Q: What chemical problem does this site on the cyclic nucleotide-binding domain-containing protein of Acetobacter malorum pose?

A: Its helices and neighbouring strands mix greasy side chains with charged and polar ones. A binder has to cover the first kind without stripping water from the second and leaving them unpaired. Every structure and binding outcome here is a prediction, with no measurement behind it.

Q: The target sequence is: MFSALRLFDGVSKREKRVLLSSVKKTMFAPGVILFKKNDKPKNLWIVFDGIIHLRSPHPEKKENITVMSMITGDFLLPAAVVTRQPYLLEAYCASAATMLQIDANIIDVLCSLHSSFAAEAQ

The starting binder, a nanobody numbered sequentially along its chain, is: QVQLQESGGGLVQPGGSLRLSCAASGSDGIIDVMGWYRQAPGKQREPVAISNRDGDTMYAEPVKGRFTISRDNAQNKVYLQMNSLKPEDTAVYYCWLYILEPSAQSWGQGTQVTVSS

In silico complex, binder last:
Amino acid sequence: MFSALRLFDGVSKREKRVLLSSVKKTMFAPGVILFKKNDKPKNLWIVFDGIIHLRSPHPEKKENITVMSMITGDFLLPAAVVTRQPYLLEAYCASAATMLQIDANIIDVLCSLHSSFAAEAQ
Amino acid sequence: QVQLQESGGGLVQPGGSLRLSCAASGSDGIIDVMGWYRQAPGKQREPVAISNRDGDTMYAEPVKGRFTISRDNAQNKVYLQMNSLKPEDTAVYYCWLYILEPSAQSWGQGTQVTVSS
């Protein structure tokens, strides 16, 4: 769980192990859309292998504009998940991809428990 | 469909102890995380303690050092030992679980804990 855990650097080693036990690993074919713009986040997505394009619809053409290419270790729009806001971009599998996902409800639990957690108590 | 049954709530004096129990039934798979939430009158439901199958735990700061979560994986039970109880611990306590595959969570009906002199 390489880069994913750095998002939670204030989280103790024991708490990270709880998080890791809730990680699902899934392979996706090229062309799969993991989430669309305006979808409510259901998962925190992390790239384990492959290339994910974060895309926006072109306002005038029937095509999508790739805003960012995400690779191994990258989080897909983690701010949307933490703040419970709709996604501003869609996530497209530009290659076959292996993704790690953590249910947003688990992220909510961690954020709730961590916000009450004193630094010395970690 | 997973069903959760809590027990062990009640009335206790400040400084006292209670042990909550929760049994999960009807699970077709592994229960990855089990835990306890609580809701005091006029407040939002908040997590208290959670545990994965390996015995790793997380606790809310107000209960750290006073409460201990444990689980019996063979019987799909989770326990909350509550020591040094304070009036601020008065709440309905809910058993909660999370199943990774397929992703799901379930809630118990709650058990009242009242800490009063």

Round one is T57Q in the binder's CDR2, where threonine only grazes the target's R14, E15 and V18. Would it help or hurt?

A: It is predicted to hurt, and the variant has no reliable docked position. Threonine's faint contacts don't explain why. The starting design remains the running best.

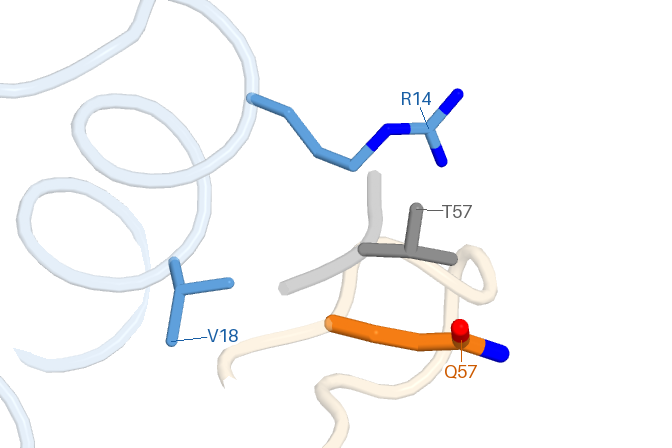
T57Q near the target's R14 and V18, with the old side chain gray, the new one orange and target residues blue. Dashes in these pictures mark polar contacts in a single prediction; the text goes by what most predictions agree on, which may be fewer bonds.

Q: In CDR1, D32 just brushes the target's S21. Does D32N weaken the interaction?

A: No, the modelled interaction tightens. N32 hydrogen-bonds to the backbone of the target's S21, probably because an amide can donate a hydrogen bond where a charged carboxylate cannot. D32N joins the running best.

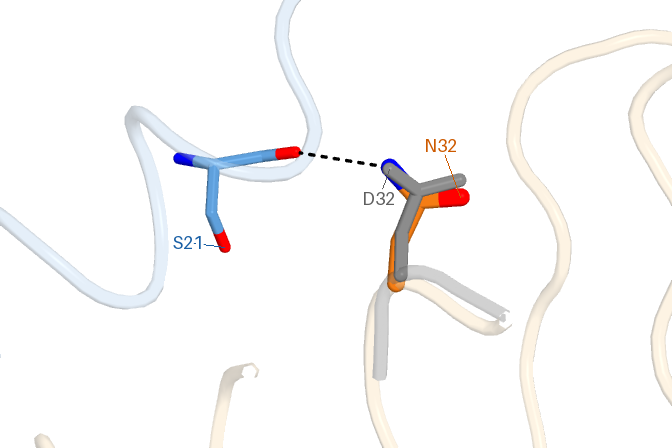
D32N beside the target's S21.

Q: Next door, V33 lightly touches the target's S21 and S22. Tell me whether V33R affects binding.

A: It seems to: predicted binding weakens sharply, with no dependable pose. A long, charged arginine may not fit so close to the target helix. It is dropped.

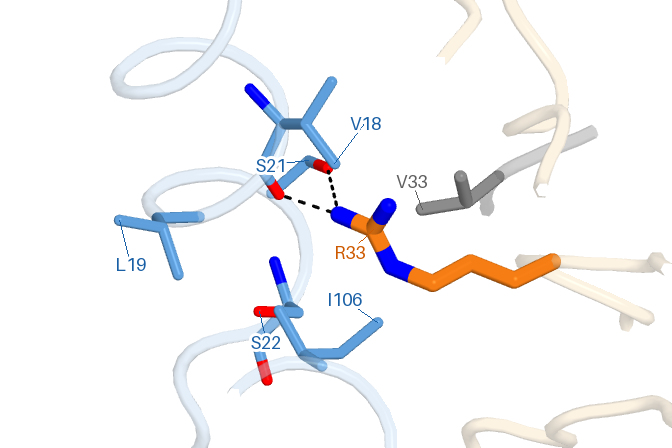
V33R with the target's V18, L19, S21, S22 and I106.

Q: Back at T57, on the fringe of the target's R14, E15 and V18, can I order T57N without worrying about losing binding?

A: Yes, binding is expected to hold steady. N57 grazes only the target's R14, and the binder's I50 loses its packing on the target's V18. With no clear gain, T57 stays.

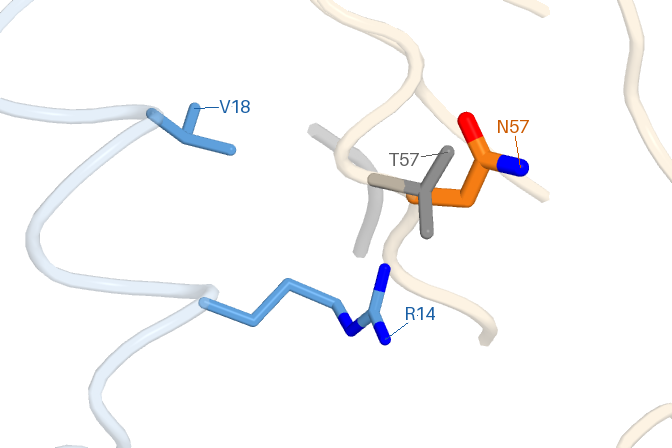
T57N near the target's R14 and V18.

Q: M58 rests against the target's E15, V18, L110 and L113. The binder's Y59 skims target L113, and its S103 skims target D103. Would M58Y, Y59F and S103Y together help or hurt?

A: They hurt badly in the prediction, which finds no convincing pose. A rigid ring may fit poorly where flexible methionine lay, but the three effects can't be separated. None is kept.

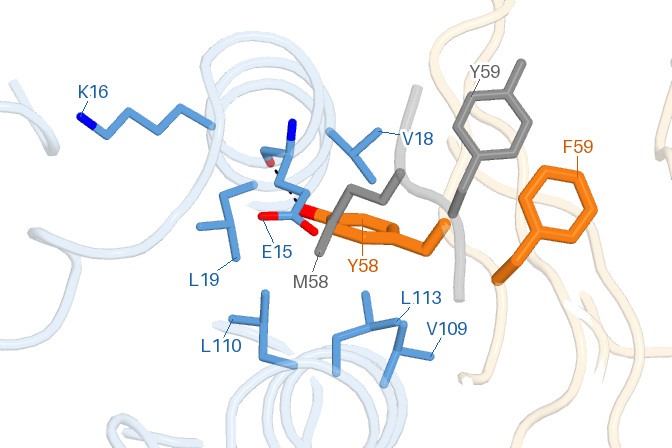
M58Y and Y59F with the target's E15, V18, L19, V109, L110 and L113.

Q: I50 in CDR2 packs against the target's V18, V109 and L113. Does I50L weaken the interaction?

A: No, it is computed to tighten. L50 lies against the target's I106 and V109, and the binder's M58 now reaches target L19. Moving the side chain's branch point seems to resettle the hydrophobic contacts, outweighing the loss of N52's packing on target S21 and E101's salt bridge to target K24. I50L is carried forward.

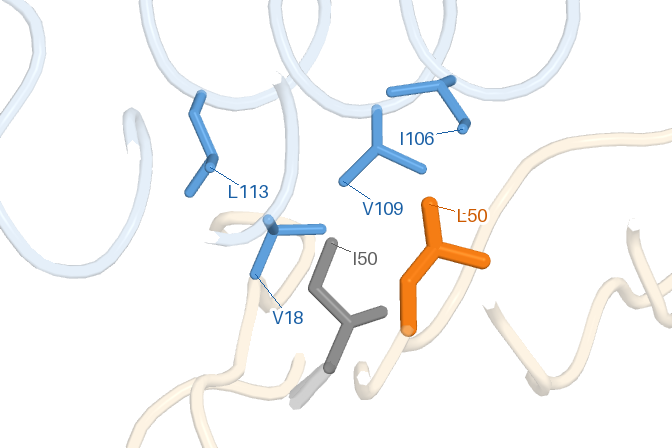
I50L among the target's V18, I106, V109 and L113.

Q: P102 in CDR3 has no lasting contact with the target. Tell me whether P102T affects binding.

A: It seems to: modelled binding weakens. T102 grazes the target's K24, while the binder's E101 gains a backbone hydrogen bond to that lysine and its Q105 bonds to target D103. Those gains don't explain the decline; perhaps proline's stiffness holds the loop in shape. P102 stays.

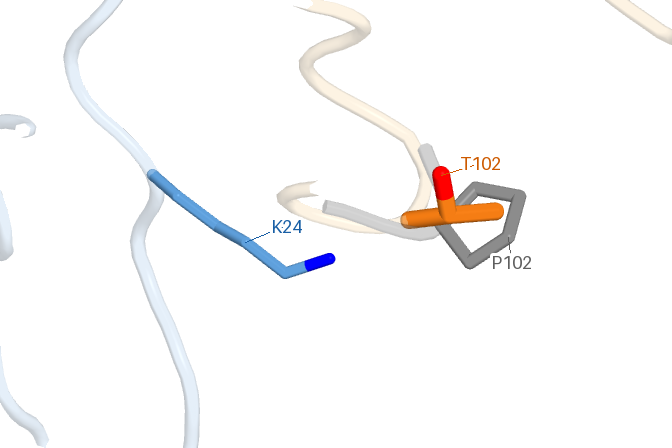
P102T near the target's K24.

Q: G29 makes no steady contact, M58 now lies against the target's E15, V18, L19, V109 and L110, and L100 covers the target's S22, V23 and K24. Can I safely order G29Y, M58V and L100R together?

A: No, predicted binding drops steeply. Y29 makes no steady contact either. V58 touches the target's E15, V18 and L113 but misses L19, V109 and L110. R100 keeps leucine's partners and bonds to the backbone of target S21. Elsewhere polar contacts appear, but the binder's Y37, P47 and L50 lose packing. That thinner packing may be the cost, though no one substitution can be blamed. All are discarded.

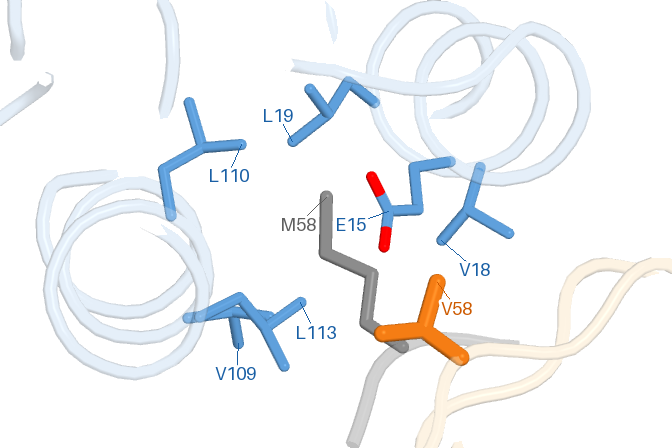
M58V with the target's E15, V18, L19, V109, L110 and L113.

Q: Would M58V alone, replacing that same methionine, help or hurt?

A: It is predicted to hurt greatly, leaving no trustworthy pose. In this design, which carries L50, valine is probably too short to replace methionine's reach between the target helices. M58 stays.

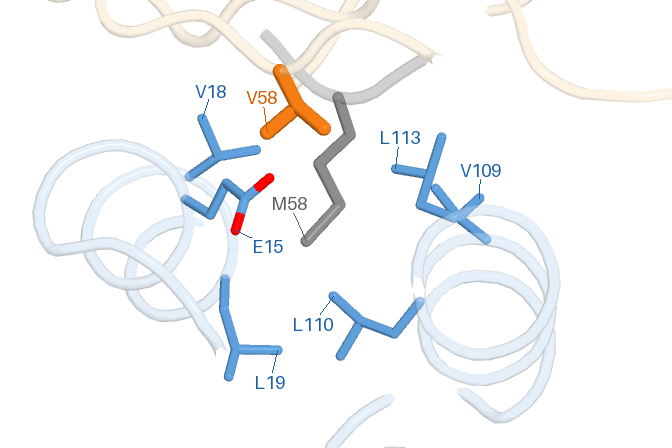
M58V alone, facing the target's E15, V18, L19, V109, L110 and L113.

Q: V33 now packs against the target's S21, L50 against its I106 and V109, and the binder's S103 grazes its K24. Does combining V33I, L50I and S103Q weaken the interaction?

A: No, the predicted interaction tightens. I33 lightly touches the target's V18, S21, S22 and I106, and the restored I50 returns to its V18, V109 and L113. The binder's Q103 hydrogen-bonds to the target's N43 and Q101, plausibly because glutamine reaches farther than serine. The binder's P47 trades target D108 for S112 and L113, its W96 regains target V109, and its Y37 loses target N105. Credit belongs to the set, which becomes the running best.

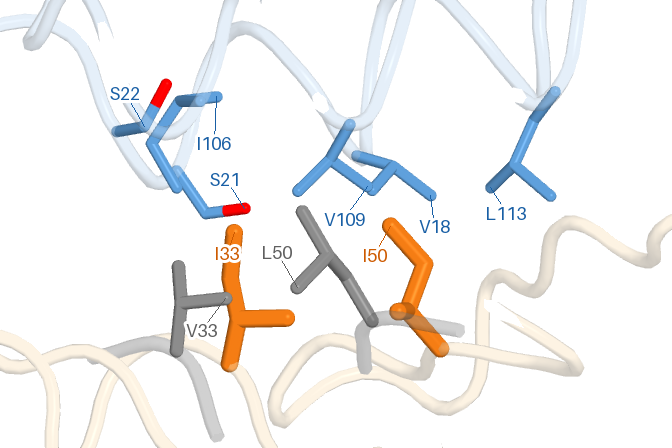
L50I and V33I with the target's V18, S21, S22, I106, V109 and L113.

Q: N52 bonds to the backbone of the target's R17 and packs on its V18. T57 grazes the target's R14 and V18, and M58 contacts its E15, V18, L110 and L113. Tell me whether N52D, T57A and M58V together affect binding.

A: They don't appear to, as modelled. D52 keeps target V18 but loses the hydrogen bond, A57 grazes target R14, and V58 holds only target E15 and L113. Valine's cost at 58 apparently depends on its surroundings, whether the changes kept last round or its companions here; the contacts don't say which. The running best is unchanged.

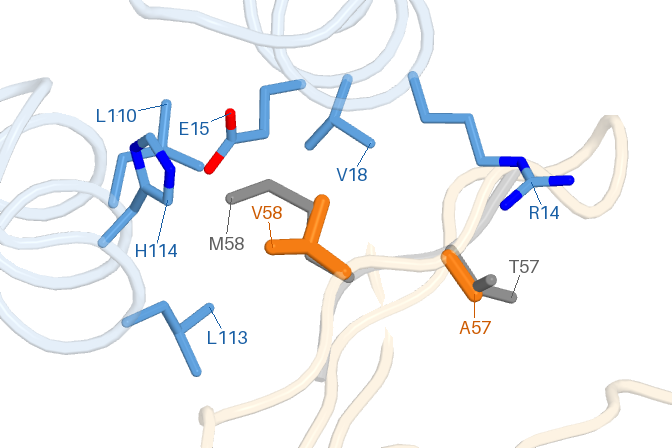
M58V and T57A with the target's R14, E15, V18, L110, L113 and H114.

Q: N32 bonds to the backbone of the target's S21, M58 sits in its hydrophobic patch, and Y59 skims its L113. Can I order N32H, M58R and Y59R together without losing binding?

A: No, binding is expected to fall sharply, and no credible pose emerges. Arginine at 58 would push charge among the target's V18, L110 and L113, a plausible cause, though either other change could contribute. The set is dropped.

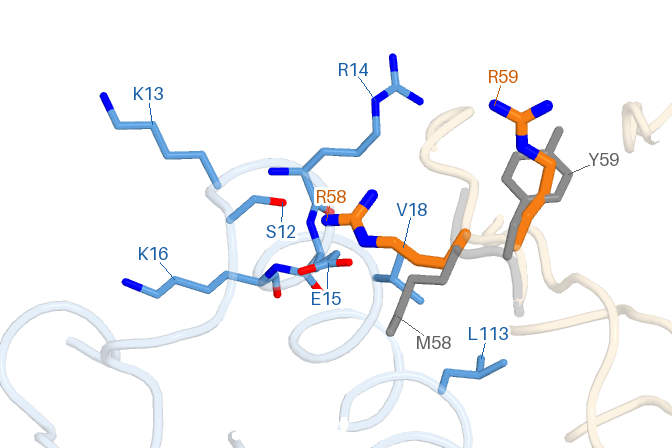
M58R and Y59R, laid onto the earlier design's pose, near the target's R14, E15, K16, V18 and L113.

Q: T57 still only brushes the target's R14 and V18. Would T57A alone help or hurt?

A: Neither, really, in the prediction. A57 brushes the same residues, so threonine's hydroxyl seems to add little. Short side chains are tolerated here, whereas the longer glutamine fared worse on the starting design. T57 stays.

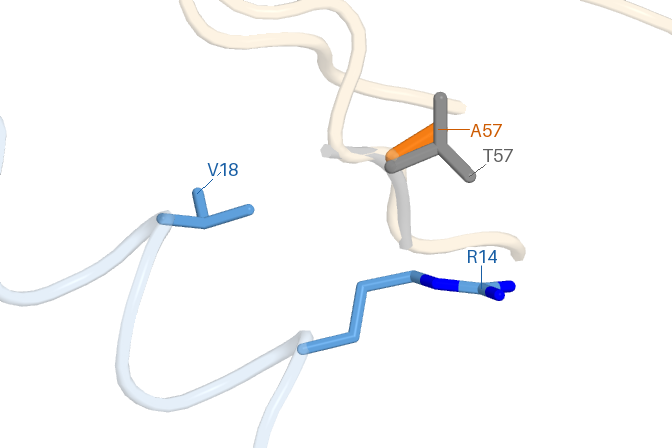
T57A near the target's R14 and V18.

Q: W96 in CDR3 lies against the target's I106 and V109. Does W96M weaken the interaction?

A: Yes, the computed interaction weakens greatly. M96 makes no steady contact. The binder's Y98 shifts its hydrogen bond from target D103 to the backbone of target N105, and its L100 loses target V23. Greasiness alone seems insufficient without tryptophan's broad ring to fill the space. W96 stays.

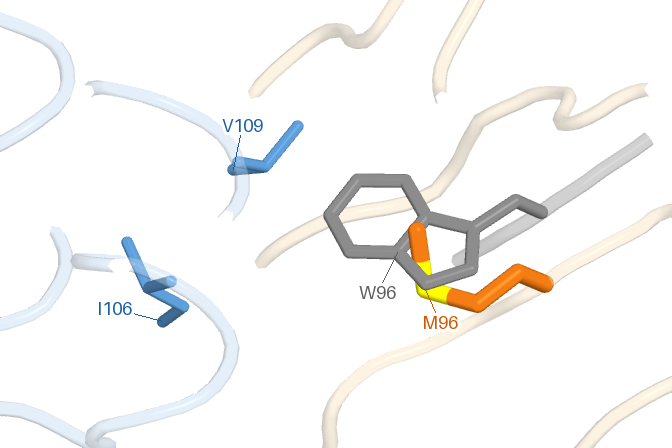
W96M opposite the target's I106 and V109.

Q: L100 covers the target's S22, V23 and K24. Tell me whether L100E affects binding.

A: It seems to: predicted binding weakens severely. E100 merely grazes that stretch and forms no salt bridge with the target's K24. The binder's N32 and N52 also lose their hydrogen bonds to the target backbone. Leucine probably supplies a nonpolar cover that a water-loving carboxylate cannot, and it is retained.

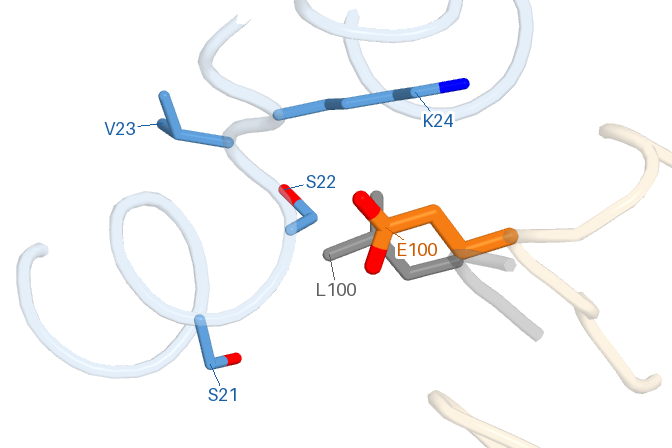
L100E beside the target's S21, S22, V23 and K24.

Q: I33 lightly touches the target's V18, S21, S22 and I106, and I50 packs on its V18, V109 and L113. D56 lies against the target's R14 and forms a salt bridge with its R17. Can I safely order I33N, I50L and D56F together?

A: No, modelled binding drops a long way. N33 hydrogen-bonds to target S22, but L50 keeps only target V18, and F56 rests on target R17 with no charge to pair with it. Lost charge pairing and reduced packing may both matter. None is kept.

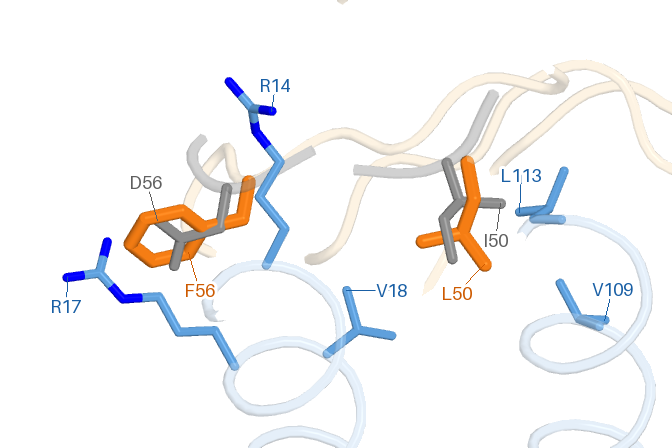
I50L and D56F with the target's R14, R17, V18, V109 and L113.

Q: Y98 packs against the target's S22, D103 and I106 and hydrogen-bonds to that D103. L100 covers the target's S22 through K24, and the binder's E101 forms a salt bridge with that lysine. Would Y98S, L100K and E101Y together help or hurt?

A: They are predicted to hurt badly. S98 scarcely reaches target D103, and Y101 touches target K24 without the salt bridge. K100 bonds to the backbone of target S21 and V23, but these and other new contacts apparently can't offset the lost ring and charge pair. The individual costs are unknown, and the set is discarded.

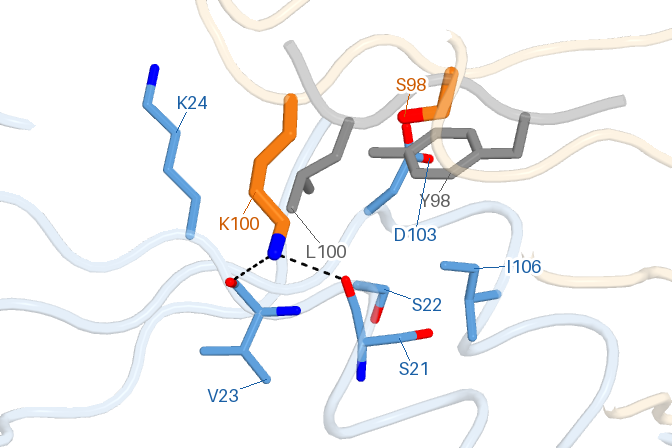
L100K and Y98S with the target's S21, S22, V23, K24, D103 and I106.

Q: Which design comes out best overall?

A: The one from round ten, which differs from the start by D32N, V33I and S103Q. It is predicted to bind far better than the start, with moderate confidence in the interface. Its sequence is: QVQLQESGGGLVQPGGSLRLSCAASGSDGIINIMGWYRQAPGKQREPVAISNRDGDTMYAEPVKGRFTISRDNAQNKVYLQMNSLKPEDTAVYYCWLYILEPQAQSWGQGTQVTVSS

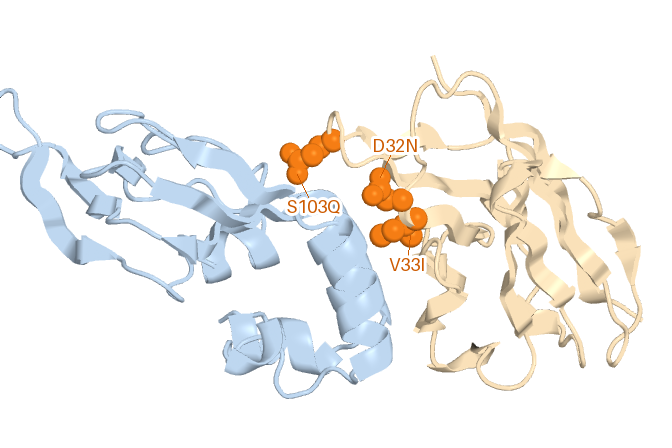
The final complex, with the target pale blue, the binder pale orange and side chains that differ from the start as orange spheres.

Q: So what does this target want from a binder?

A: The predictions favor hydrophobic cover over the target's V18, I106, V109, L110 and L113. The binder supplies it with tryptophan at 96, methionine at 58 and isoleucine or leucine at 50, depending on context, with P47 alongside. Leucine at 100 covers the target's S22 through K24, and tyrosine at 98 both packs and bonds to target D103.

Around that core they favor matched polar groups, especially asparagine at 32 for the backbone of target S21. The best design also pairs its D56 with target R17, its E101 with target K24, and its Q103 with target N43 and Q101, though none of these is tested alone.

They favor keeping P102, a compact nonpolar residue at 33 and a short one at 57. They disfavor arginine at 33, glutamate at 100 and methionine at 96. Every variant with a charge at 58 or 100 fares much worse, and shortening 58 is risky. Above all, in these models extra hydrogen bonds seldom make up for lost packing.